The site on this DUF2218 domain-containing protein from Burkholderia poses a problem of mixed chemistry. Its helices and loops place acidic and basic side chains among histidines and exposed hydrophobic groups, so an antibody must cover greasy patches while accommodating the charges beside them. All structures and binding outcomes here come from computation, not measurement.

Target: MTARTMPNAQPAPFVSTAELTLPQADRVLFKLCKHYAIKVPVVFDEHRATVDFPYGVCRMLRTDDQLSLRCEADAADKLAQIQYVMDEHLALMSRNRQLVVEWQRA

Starting antibody Fv: VH: QVQLVQSGAEVKKPGASVKVSCKASGYNFTAYYMNWVRQATGQGLEWMGWIYEDDDQTGYAQKFQGRVTMTRNTSISTAYMELSSLRSEDTAVYYCARADEIMGLAILDYWGQGTTVTVSS VL: QSVLTQPPSVSAAPGQKVTISCSGSSSNIGRGTFSWYQQLPGTAPKLLIYDNNKRPSGIPDRFSGSKSGTSATLGITGLQTGDEADYYCGTAGDNRNNPLVFGGGTKLTVL

Modelled complex:
């Protein structure tokens, strides 16, 4: 960590996004959120969620079977860690081991 | 006090199967993944596969596909690894190791003590 | 496939500092962070460093980790004879069929 401070007020300079079409995306979003809420703060409803990982944040928005994701972190490798965790759990919760998430750096 | 306690040493003949158990305590068993890693004498660590303890989904290393089965019994917080069609090169210490998905699936934070499996004719 | 390369052995005297390198391919940088495991003779591996540079509770601060580019480094200061062990780096692999990759291990000898 360099001169950037990490507490509550610091911007997260590393951002990535993804757009997915998932069968039963409402169920996938619910399962993700319930799973993560066991261990980290999660605020969610039927359409949106925010997951506060120790290393950054992931925000999700669902419209029908479309799921939009936005992940933010204060370092590139922390952002990659969020992407890795989300890749694995989106595949797990959708029961689709071949799921590919296409992340775009902002 | 996370603890992973594995079953005892096994001696097997080629062609047999072995099933190693790993009993977990001190944490919410179904909230984590269990990994199995083996280590032949004088060799490095070799990842075998994982099981997600909540819904029984698994992923196996290609080398073991078709020979390994990972299961669990959530009522007694116990994971199992069964390796069939044993060969002498399967002689190794077999470890269970917990992964916390928040730390990342690739981070094994607690390990069992190991189970020695010897395959000899 | 990702390969994590470590020197096979390192040695140093008690009280000295040693570093152990771990080099991966550049394609793995965006997937995750590095971890380090200590395996004392006759025992199971133990998590020593996670998330590149974080120590689990109970690991003294003379153990440190860092990452630069595609390489990770474990640093040990104030070497003790009890640090003689095999050290493994680990990281996420390239896909779900190879989600966890270990380095080949480094034997540390304290002379």
């Amino acid at each position: 960590m360099t001169a950037r401070t990490m507490p509550n007020a610091q911007p997260a300079p590393f951002v990535s996004t993804a757009e997915l079409t998932l069968p039963q995306a409402d169920r996938v979003l619910f399962k993700l959120c319930k799973h993560y809420a066991i261990k980290v703060p999660v605020v969610f409803d039927e359409h949106r969620a925010t997951v506060d990982f120790p290393y950054g944040v992931c925000r999700m928005l669902r419209t029908d079977d479309q799921l939009s994701l936005r992940c933010e972190a204060d370092a590139a490798d922390k952002l990659a860690q969020i992407q890795y965790v989300m890749d694995e759990h989106l595949a797990l919760m959708s029961r689709n081991r071949q799921l590919v998430v296409e992340w775009q750096r902002a | 006090q996370v603890q992973l306690v594995q079953s005892g040493a096994e001696v097997k003949k080629p062609g047999a199967s072995v099933k190693v158990s790993c009993k977990a305590s001190g944490y919410n068993f179904t909230a984590y993944y269990m990994n199995w890693v083996r280590q032949a004498t004088g060799q490095g660590l070799e990842w075998m596969g994982w099981i997600y303890e909540d819904d029984d989904q698994t992923g196996y290393a290609q080398k073991f596909q078709g020979r390994v089965t990972m299961t669990r019994n959530t009522s007694i917080s116990t994971a199992y690894m069964e390796l069939s069609s044993l060969r002498s090169e399967d002689t190794a210490v077999y470890y269970c190791a917990r992964a916390d998905e928040i730390m990342g699936l690739a981070i094994l934070d607690y390990w069992g003590q190991g189970t020695t499996v010897t395959v000899s004719s | 496939q990702s390969v994590l390369t470590q020197p096979p052995s390192v040695s140093a005297a008690p009280g000295q500092k040693v570093t152990i390198s771990c080099s991966g391919s550049s394609s793995n940088i965006g997937r995750g962070t590095f971890s380090w495991y200590q395996q004392l003779p006759g025992t199971a591996p133990k998590l020593l460093i996670y998330d590149n540079n974080k120590r689990p509770s109970g690991i003294p601060d003379r153990f440190s980790g860092s990452k630069s580019g595609t390489s990770a480094t474990l640093g040990i200061t104030g070497l003790q004879t009890g640090d003689e062990a095999d050290y493994y780096c680990g990281t996420a692999g390239d896909n779900r069929n190879n989600p966890l990759v270990f380095g080949g291990g480094t034997k540390l000898t304290v002379l």

Numbering is sequential along each chain. Antibody residues are marked heavy or light, and all others belong to the target. Each variant is compared with the working design, the best so far, which is initially the starting antibody.

## Variant 1

Given heavy p.Ile107Gln + light p.Asn97Lys, the antibody is expected to bind about as well as before. Heavy position 107 has no lasting contact in either form, and light Lys97 gives up only a faint touch on target Arg97. Neither mutation is kept.

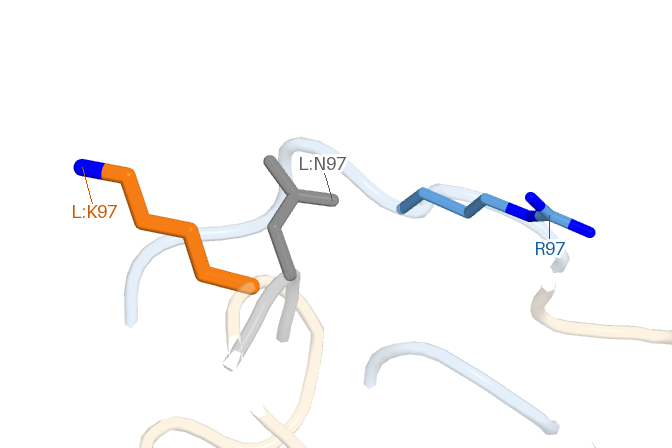
Light p.Asn97Lys near target Arg97, with the old side chain gray, the new one orange and target residues blue. Here and below, any dashes link polar atoms that lie close in one sampled model; only those that persist from model to model count as bonds in the text.

## Variant 2

Probably, heavy p.Gln57Tyr + light p.Arg31Ile leaves the modelled antibody binding less tightly. Heavy Tyr57 still rests on target Leu92 but loses glutamine's hydrogen bond to that backbone and its packing on Arg95. Light Ile31 cannot replace the salt bridge to Asp87, and the bridge from heavy Asp55 to Arg95 also disappears. These polar losses plausibly explain the decline, and the pair is dropped.

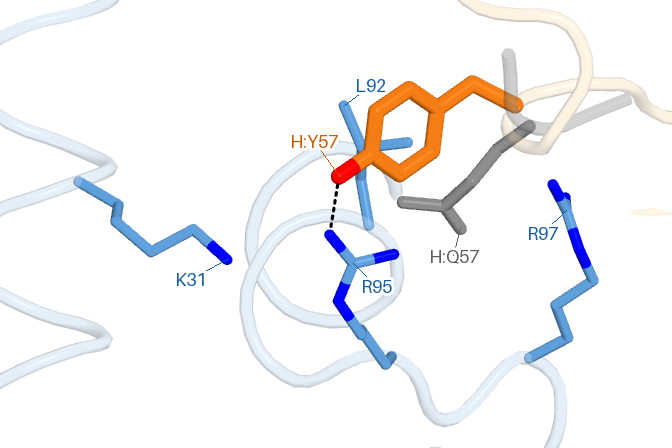
Heavy p.Gln57Tyr with target Lys31, Leu92, Arg95 and Arg97.

## Variant 3

When it comes to heavy p.Glu101His + heavy p.Leu105Pro, predicted binding stays about level. Heavy position 101 loses a hydrogen bond to target His35 and a salt bridge to Lys39, while heavy position 105 shifts from Glu88 to Gln81 and Tyr84. New light-chain contacts with Gln81 may help offset the losses. The working design stands.

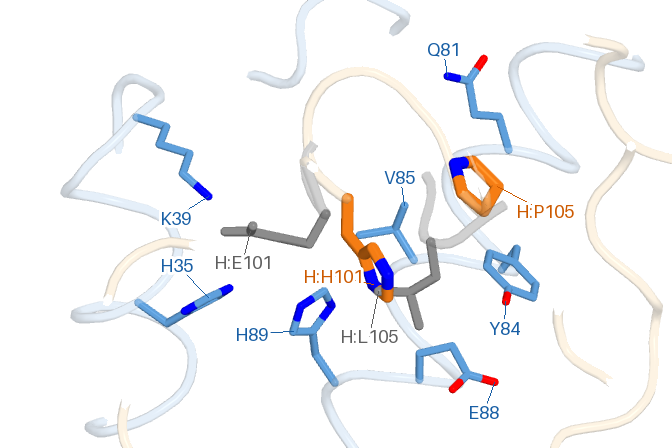
Heavy p.Glu101His + heavy p.Leu105Pro with target His35, Lys39, Gln81, Tyr84 and Glu88.

## Variant 4

With heavy p.Gly59Asp + heavy p.Leu105Gln, the antibody is predicted to bind much the same. Heavy Asp59 turns a glancing contact with target Arg97 into a salt bridge, but heavy Gln105 only brushes Glu88, against which leucine packs. The effects may cancel or both be small, and neither mutation is retained.

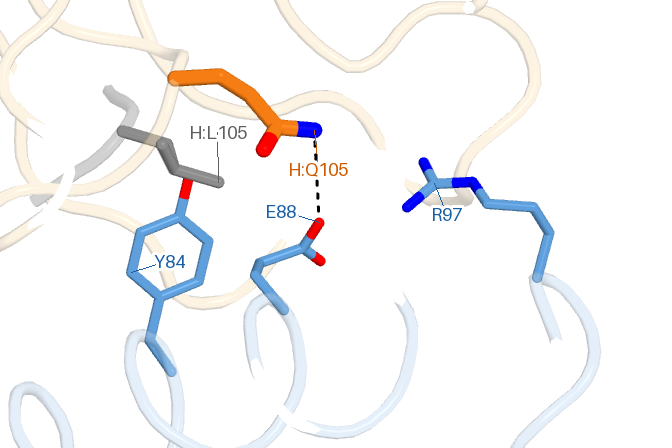
Heavy p.Leu105Gln with target Tyr84, Glu88 and Arg97.

## Variant 5

Probably, heavy p.Tyr32Leu + heavy p.Ala106Val leaves binding about as tight, as modelled. Heavy Leu32 lies against target Lys39 as tyrosine does, suggesting that the ring is dispensable. Heavy Val106 reaches Tyr84 more fully than alanine, while heavy Glu101 loses its hydrogen bond to His35. Both mutations are set aside.

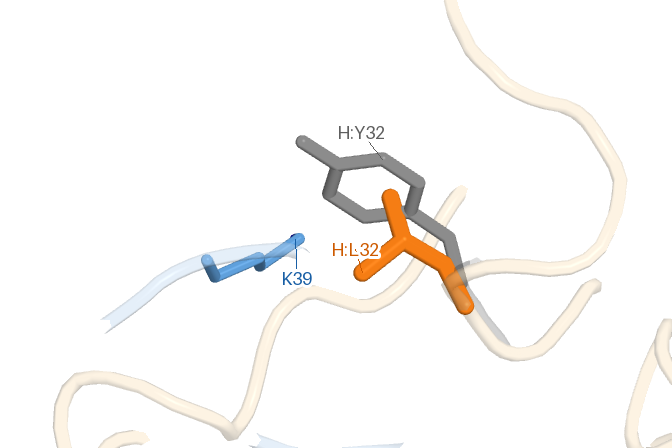
Heavy p.Tyr32Leu beside target Lys39.

## Variant 6

As for heavy p.Thr58Tyr + heavy p.Met103Thr, predicted binding gets worse. Both original residues only graze the target, as does heavy Thr103. Heavy Tyr58 gains a backbone hydrogen bond to Arg97, but neighboring heavy Gln57 loses its bond to Leu92 and its packing on Arg95. That disturbance may be the cost, and the pair is discarded.

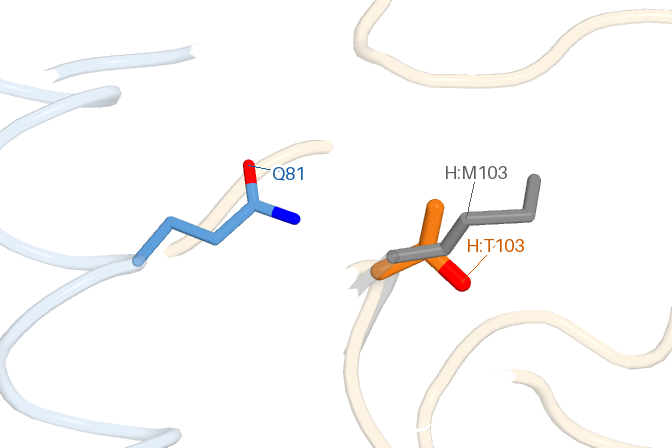
Heavy p.Met103Thr beside target Gln81.

## Variant 7

If given heavy p.Met103Leu + light p.Gly30Glu, the antibody is expected to bind much as before. Heavy Leu103 skims target Gln81 just as methionine does, and light position 30 finds no steady partner either way. The working design is unchanged.

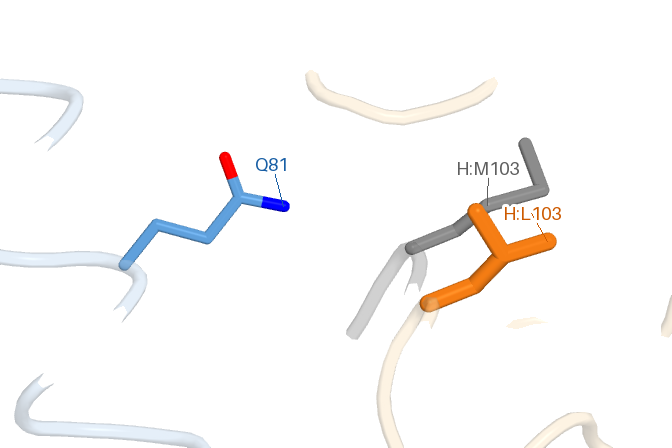
Heavy p.Met103Leu beside target Gln81.

## Variant 8

Probably, heavy p.Gly104Pro + heavy p.Leu105Asp leaves the modelled antibody binding far less tightly. Originally, heavy Gly104 brushes target Tyr84 and heavy Leu105 rests on Glu88. The variant has no reliable computed pose, so its contacts cannot explain the result. Proline may distort the loop, or aspartate may repel Glu88. Neither is kept.

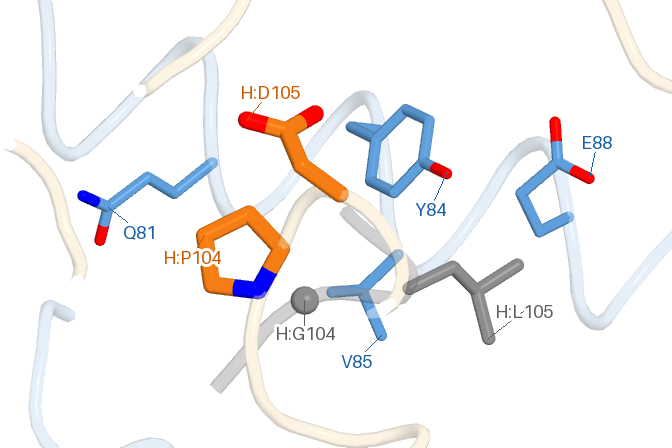
Heavy p.Gly104Pro + heavy p.Leu105Asp with target Gln81, Tyr84, Val85 and Glu88.

## Variant 9

When it comes to heavy p.Gly59Tyr, computed binding stays roughly where it was. The ring lies against target Arg97, which glycine hardly reaches, but light Arg96 stops packing on Ala91 and Arg97. One contact seems to replace others, and glycine remains.

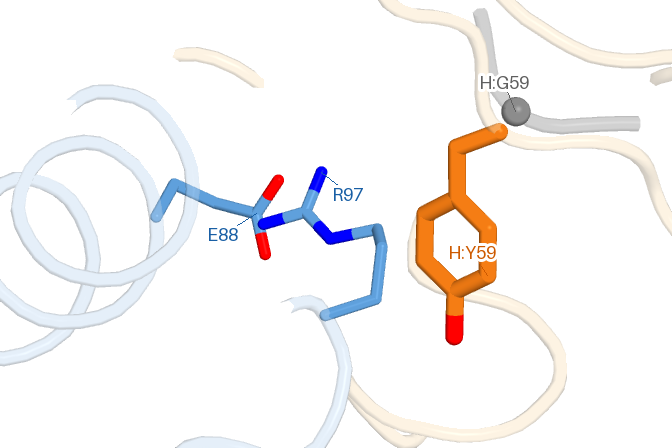
Heavy p.Gly59Tyr with target Glu88 and Arg97.

## Variant 10

Given heavy p.Glu101His alone, the antibody is expected to bind about equally well. Histidine packs against target His35, Ile38 and Lys39 without glutamate's hydrogen bond or salt bridge, and heavy Ala31 loses its backbone bond to Lys39. Packing can apparently stand in for these polar links. Glutamate stays in the working design.

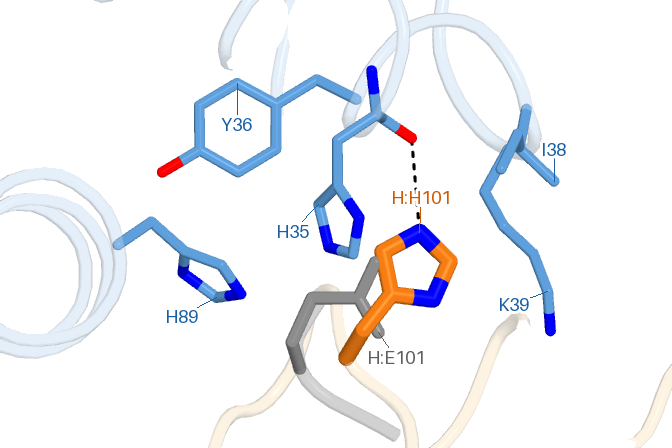
Heavy p.Glu101His with target His35, Ile38, Lys39 and His89.

## Variant 11

Probably, heavy p.Glu101Asp + heavy p.Leu105Pro leaves the modelled antibody binding more tightly. Heavy Asp101, one methylene shorter, keeps the salt bridge to target Lys39 and now hydrogen-bonds to His89 as well as His35, although heavy Asp100 loses its own bridge to Lys39. Heavy Pro105 packs on Tyr84 in addition to Glu88.

The shorter acid may fit the histidine pair better, and proline may steady the loop, but neither mutation is tested alone. Both enter the working design.

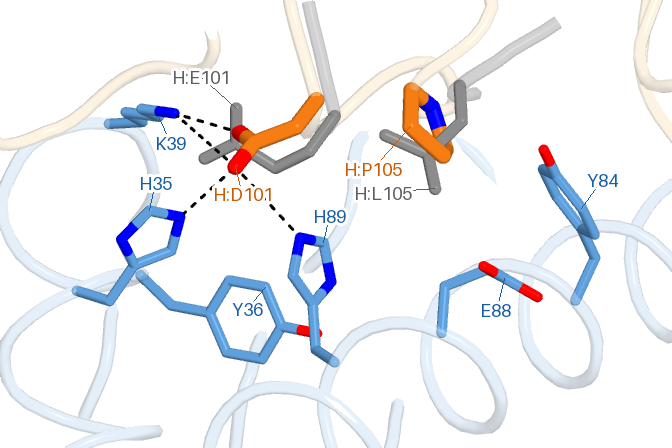
Heavy p.Glu101Asp + heavy p.Leu105Pro with target His35, Lys39, Tyr84, Glu88 and His89.

## Variant 12

As for heavy p.Asp56Gly, predicted binding gets better. Aspartate only grazes target Arg95 and glycine makes no lasting contact, so the benefit looks indirect. Glycine's backbone freedom may let the interface settle: heavy Tyr52 gains packing on Met93 and heavy Ile102 on Tyr55, though heavy Pro105 leaves Glu88. The mutation is carried forward.

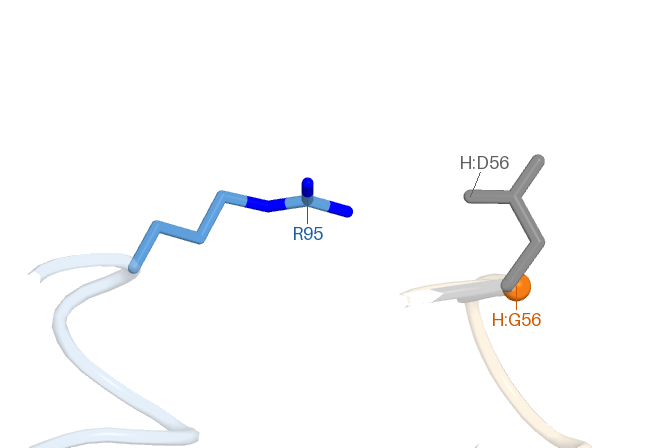
Heavy p.Asp56Gly beside target Arg95.

## Variant 13

If given heavy p.Pro105Asp, the antibody is predicted to bind worse. Aspartate still meets target Tyr84, but heavy Ile102 and heavy Met103 lose their packing on Tyr55. Since flexible leucine and glutamine appear tolerated here, a negative charge near Glu88 may matter beyond any loss of rigidity, consistent with variant 8. Proline stays.

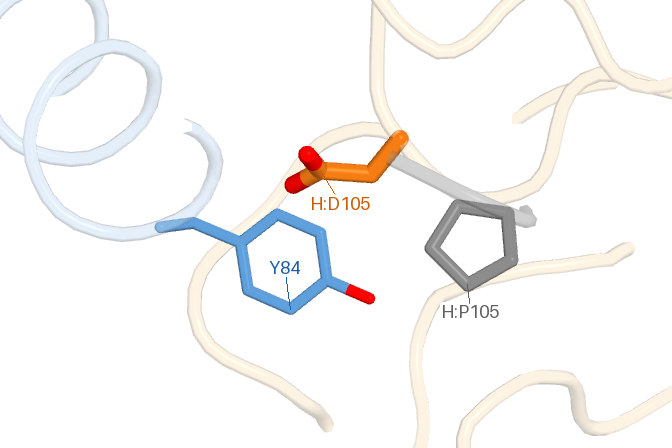
Heavy p.Pro105Asp beside target Tyr84, with the old antibody overlaid on the new pose.

## Variant 14

Probably, heavy p.Ala31Leu leaves the modelled antibody binding far less tightly. Leucine retains alanine's packing on target Ile38 and backbone bond to Lys39, and even adds packing on Lys39. However, heavy Tyr32 comes away from Lys39, and heavy Tyr52 stops packing on His35 and Met93. The extra bulk seems to displace its neighbors, at a cost that new contacts elsewhere do not repay. Alanine is retained.

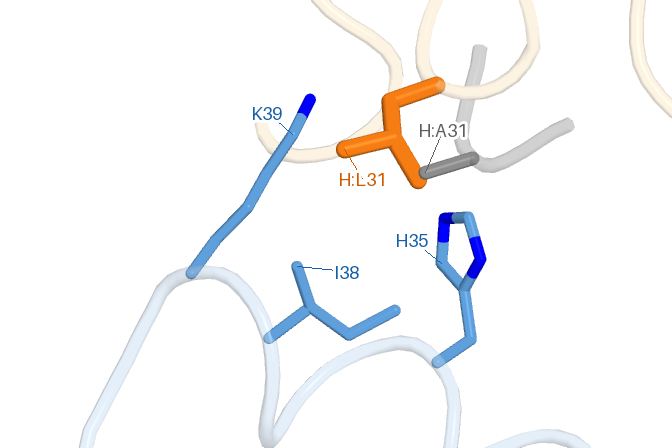
Heavy p.Ala31Leu with target His35, Ile38 and Lys39.

## Variant 15

When it comes to heavy p.Asp55Tyr + heavy p.Asp101Asn, predicted binding gets much worse. Heavy Tyr55 trades a salt bridge with target Arg95 for packing on Met93. Heavy Asn101 keeps the hydrogen bond to His35 but loses the one to His89 and the bridge to Lys39. Either lost charge could be responsible, and both aspartates stay.

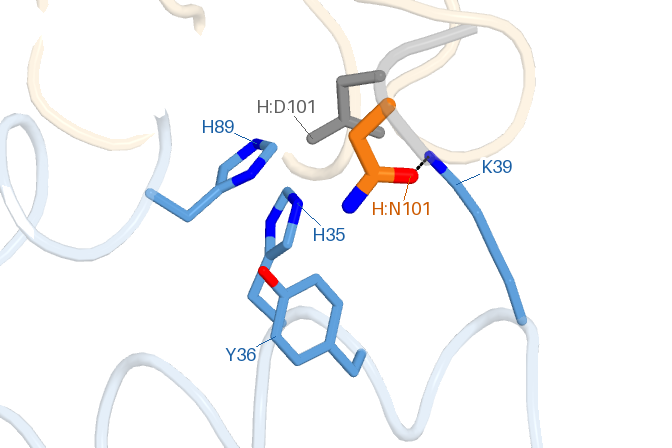
Heavy p.Asp101Asn with target His35, Tyr36, Lys39 and His89.

## Variant 16

With light p.Arg96Tyr, the antibody is expected to bind far worse. Arginine hydrogen-bonds to the target backbone at Asp87, Arg97 and Leu99 and forms a salt bridge with Glu88. Tyrosine preserves the packing on Glu88, Ala91 and Arg97 but none of those bonds, suggesting that the charged, donor-rich guanidinium group is what counts. Arginine remains.

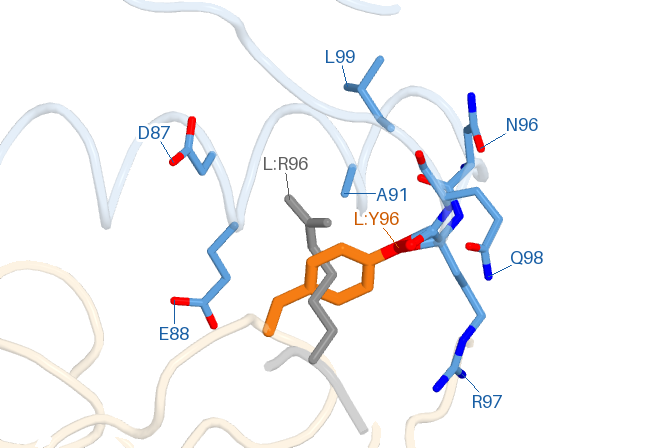
Light p.Arg96Tyr with target Asp87, Glu88, Ala91, Arg97 and Leu99.

## Variant 17

Probably, heavy p.Ala31Phe + heavy p.Asp55Ser leaves the modelled antibody binding much more weakly. Heavy Phe31 adds packing on target His35, while heavy Tyr32, heavy Trp50 and heavy Tyr52 lose theirs on Lys39, Leu92 and His35, respectively. Heavy Ser55 forfeits the salt bridge to Arg95. Crowding would fit variant 14, though the lost charge may contribute. The pair is dropped.

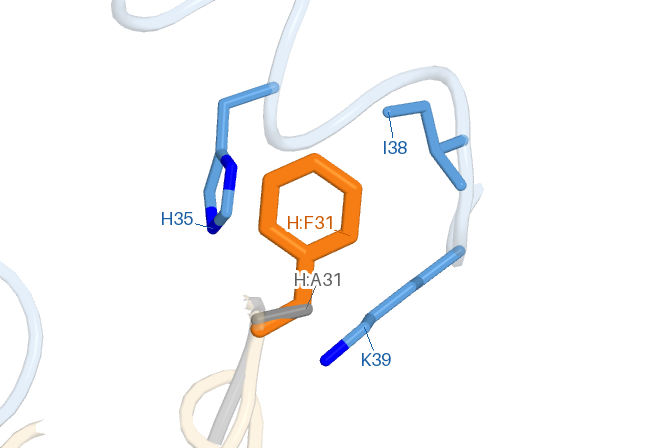
Heavy p.Ala31Phe with target His35, Ile38 and Lys39, the old antibody overlaid on the new pose.

## Variant 18

As for heavy p.Tyr33Arg + heavy p.Met103Tyr, predicted binding gets better. Heavy Arg33 exchanges packing on target Leu92 for a salt bridge with Glu88, which light Arg96 gives up. Heavy Tyr103 extends methionine's packing on Tyr55 to Pro54 and adds a backbone hydrogen bond to Gln81. Charge pairing and the broad ring may each help, but their shares cannot be separated. Both are kept.

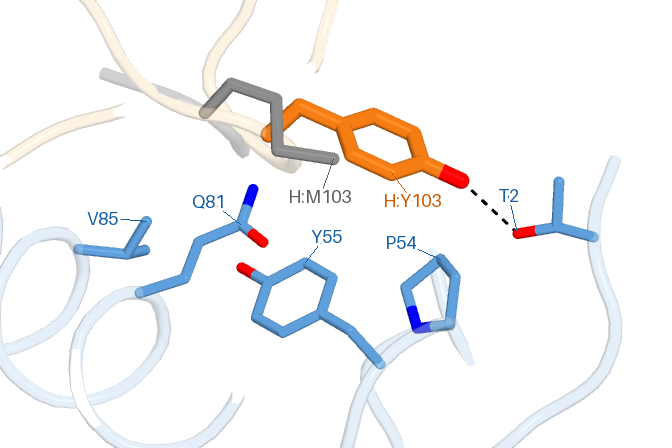
Heavy p.Met103Tyr with target Pro54, Tyr55, Gln81 and Val85.

## What this target wants

The best design carries heavy p.Tyr33Arg + p.Asp56Gly + p.Glu101Asp + p.Met103Tyr + p.Leu105Pro, with the light chain unchanged. It is predicted to bind far better than the start, through a confidently modelled interface.

Final design: VH: QVQLVQSGAEVKKPGASVKVSCKASGYNFTAYRMNWVRQATGQGLEWMGWIYEDDGQTGYAQKFQGRVTMTRNTSISTAYMELSSLRSEDTAVYYCARADDIYGPAILDYWGQGTTVTVSS VL: QSVLTQPPSVSAAPGQKVTISCSGSSSNIGRGTFSWYQQLPGTAPKLLIYDNNKRPSGIPDRFSGSKSGTSATLGITGLQTGDEADYYCGTAGDNRNNPLVFGGGTKLTVL

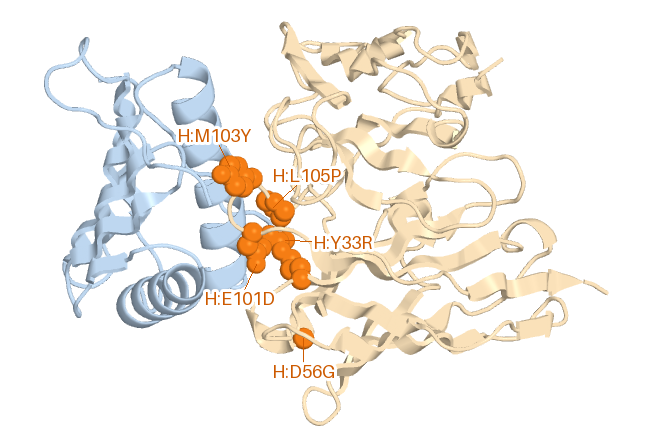
The whole final complex, with the target pale blue, the antibody pale orange and side chains that differ from the start as orange spheres.

The predictions favor charges matched to each part of the site. A short acid at heavy 101 joins target His35, His89 and Lys39, and another at heavy 55 meets Lys31 and Arg95. Arginines at heavy 33 and light 31 pair with Glu88, while light Arg96 and heavy Gln57 hydrogen-bond to the target's backbone.

Around these polar links, the favored design supplies hydrophobic cover. Heavy Ile102 sits among target Tyr36, Val40, Phe53 and Pro54, heavy Tyr103 covers Pro54 and Tyr55, and aromatic rings at heavy 50 and 52 rest on Leu92. Compact residues complete the fit: alanine at heavy 31, glycine at heavy 56 and proline at heavy 105.

The predictions argue most directly against bulk at heavy 31, an acid at heavy 105 and trading light Arg96's hydrogen bonds for packing alone. Paired mutations also caution against removing the acids at heavy 55 and 101 or disturbing heavy Gln57. An added contact is not expected to help if it dislodges those around it.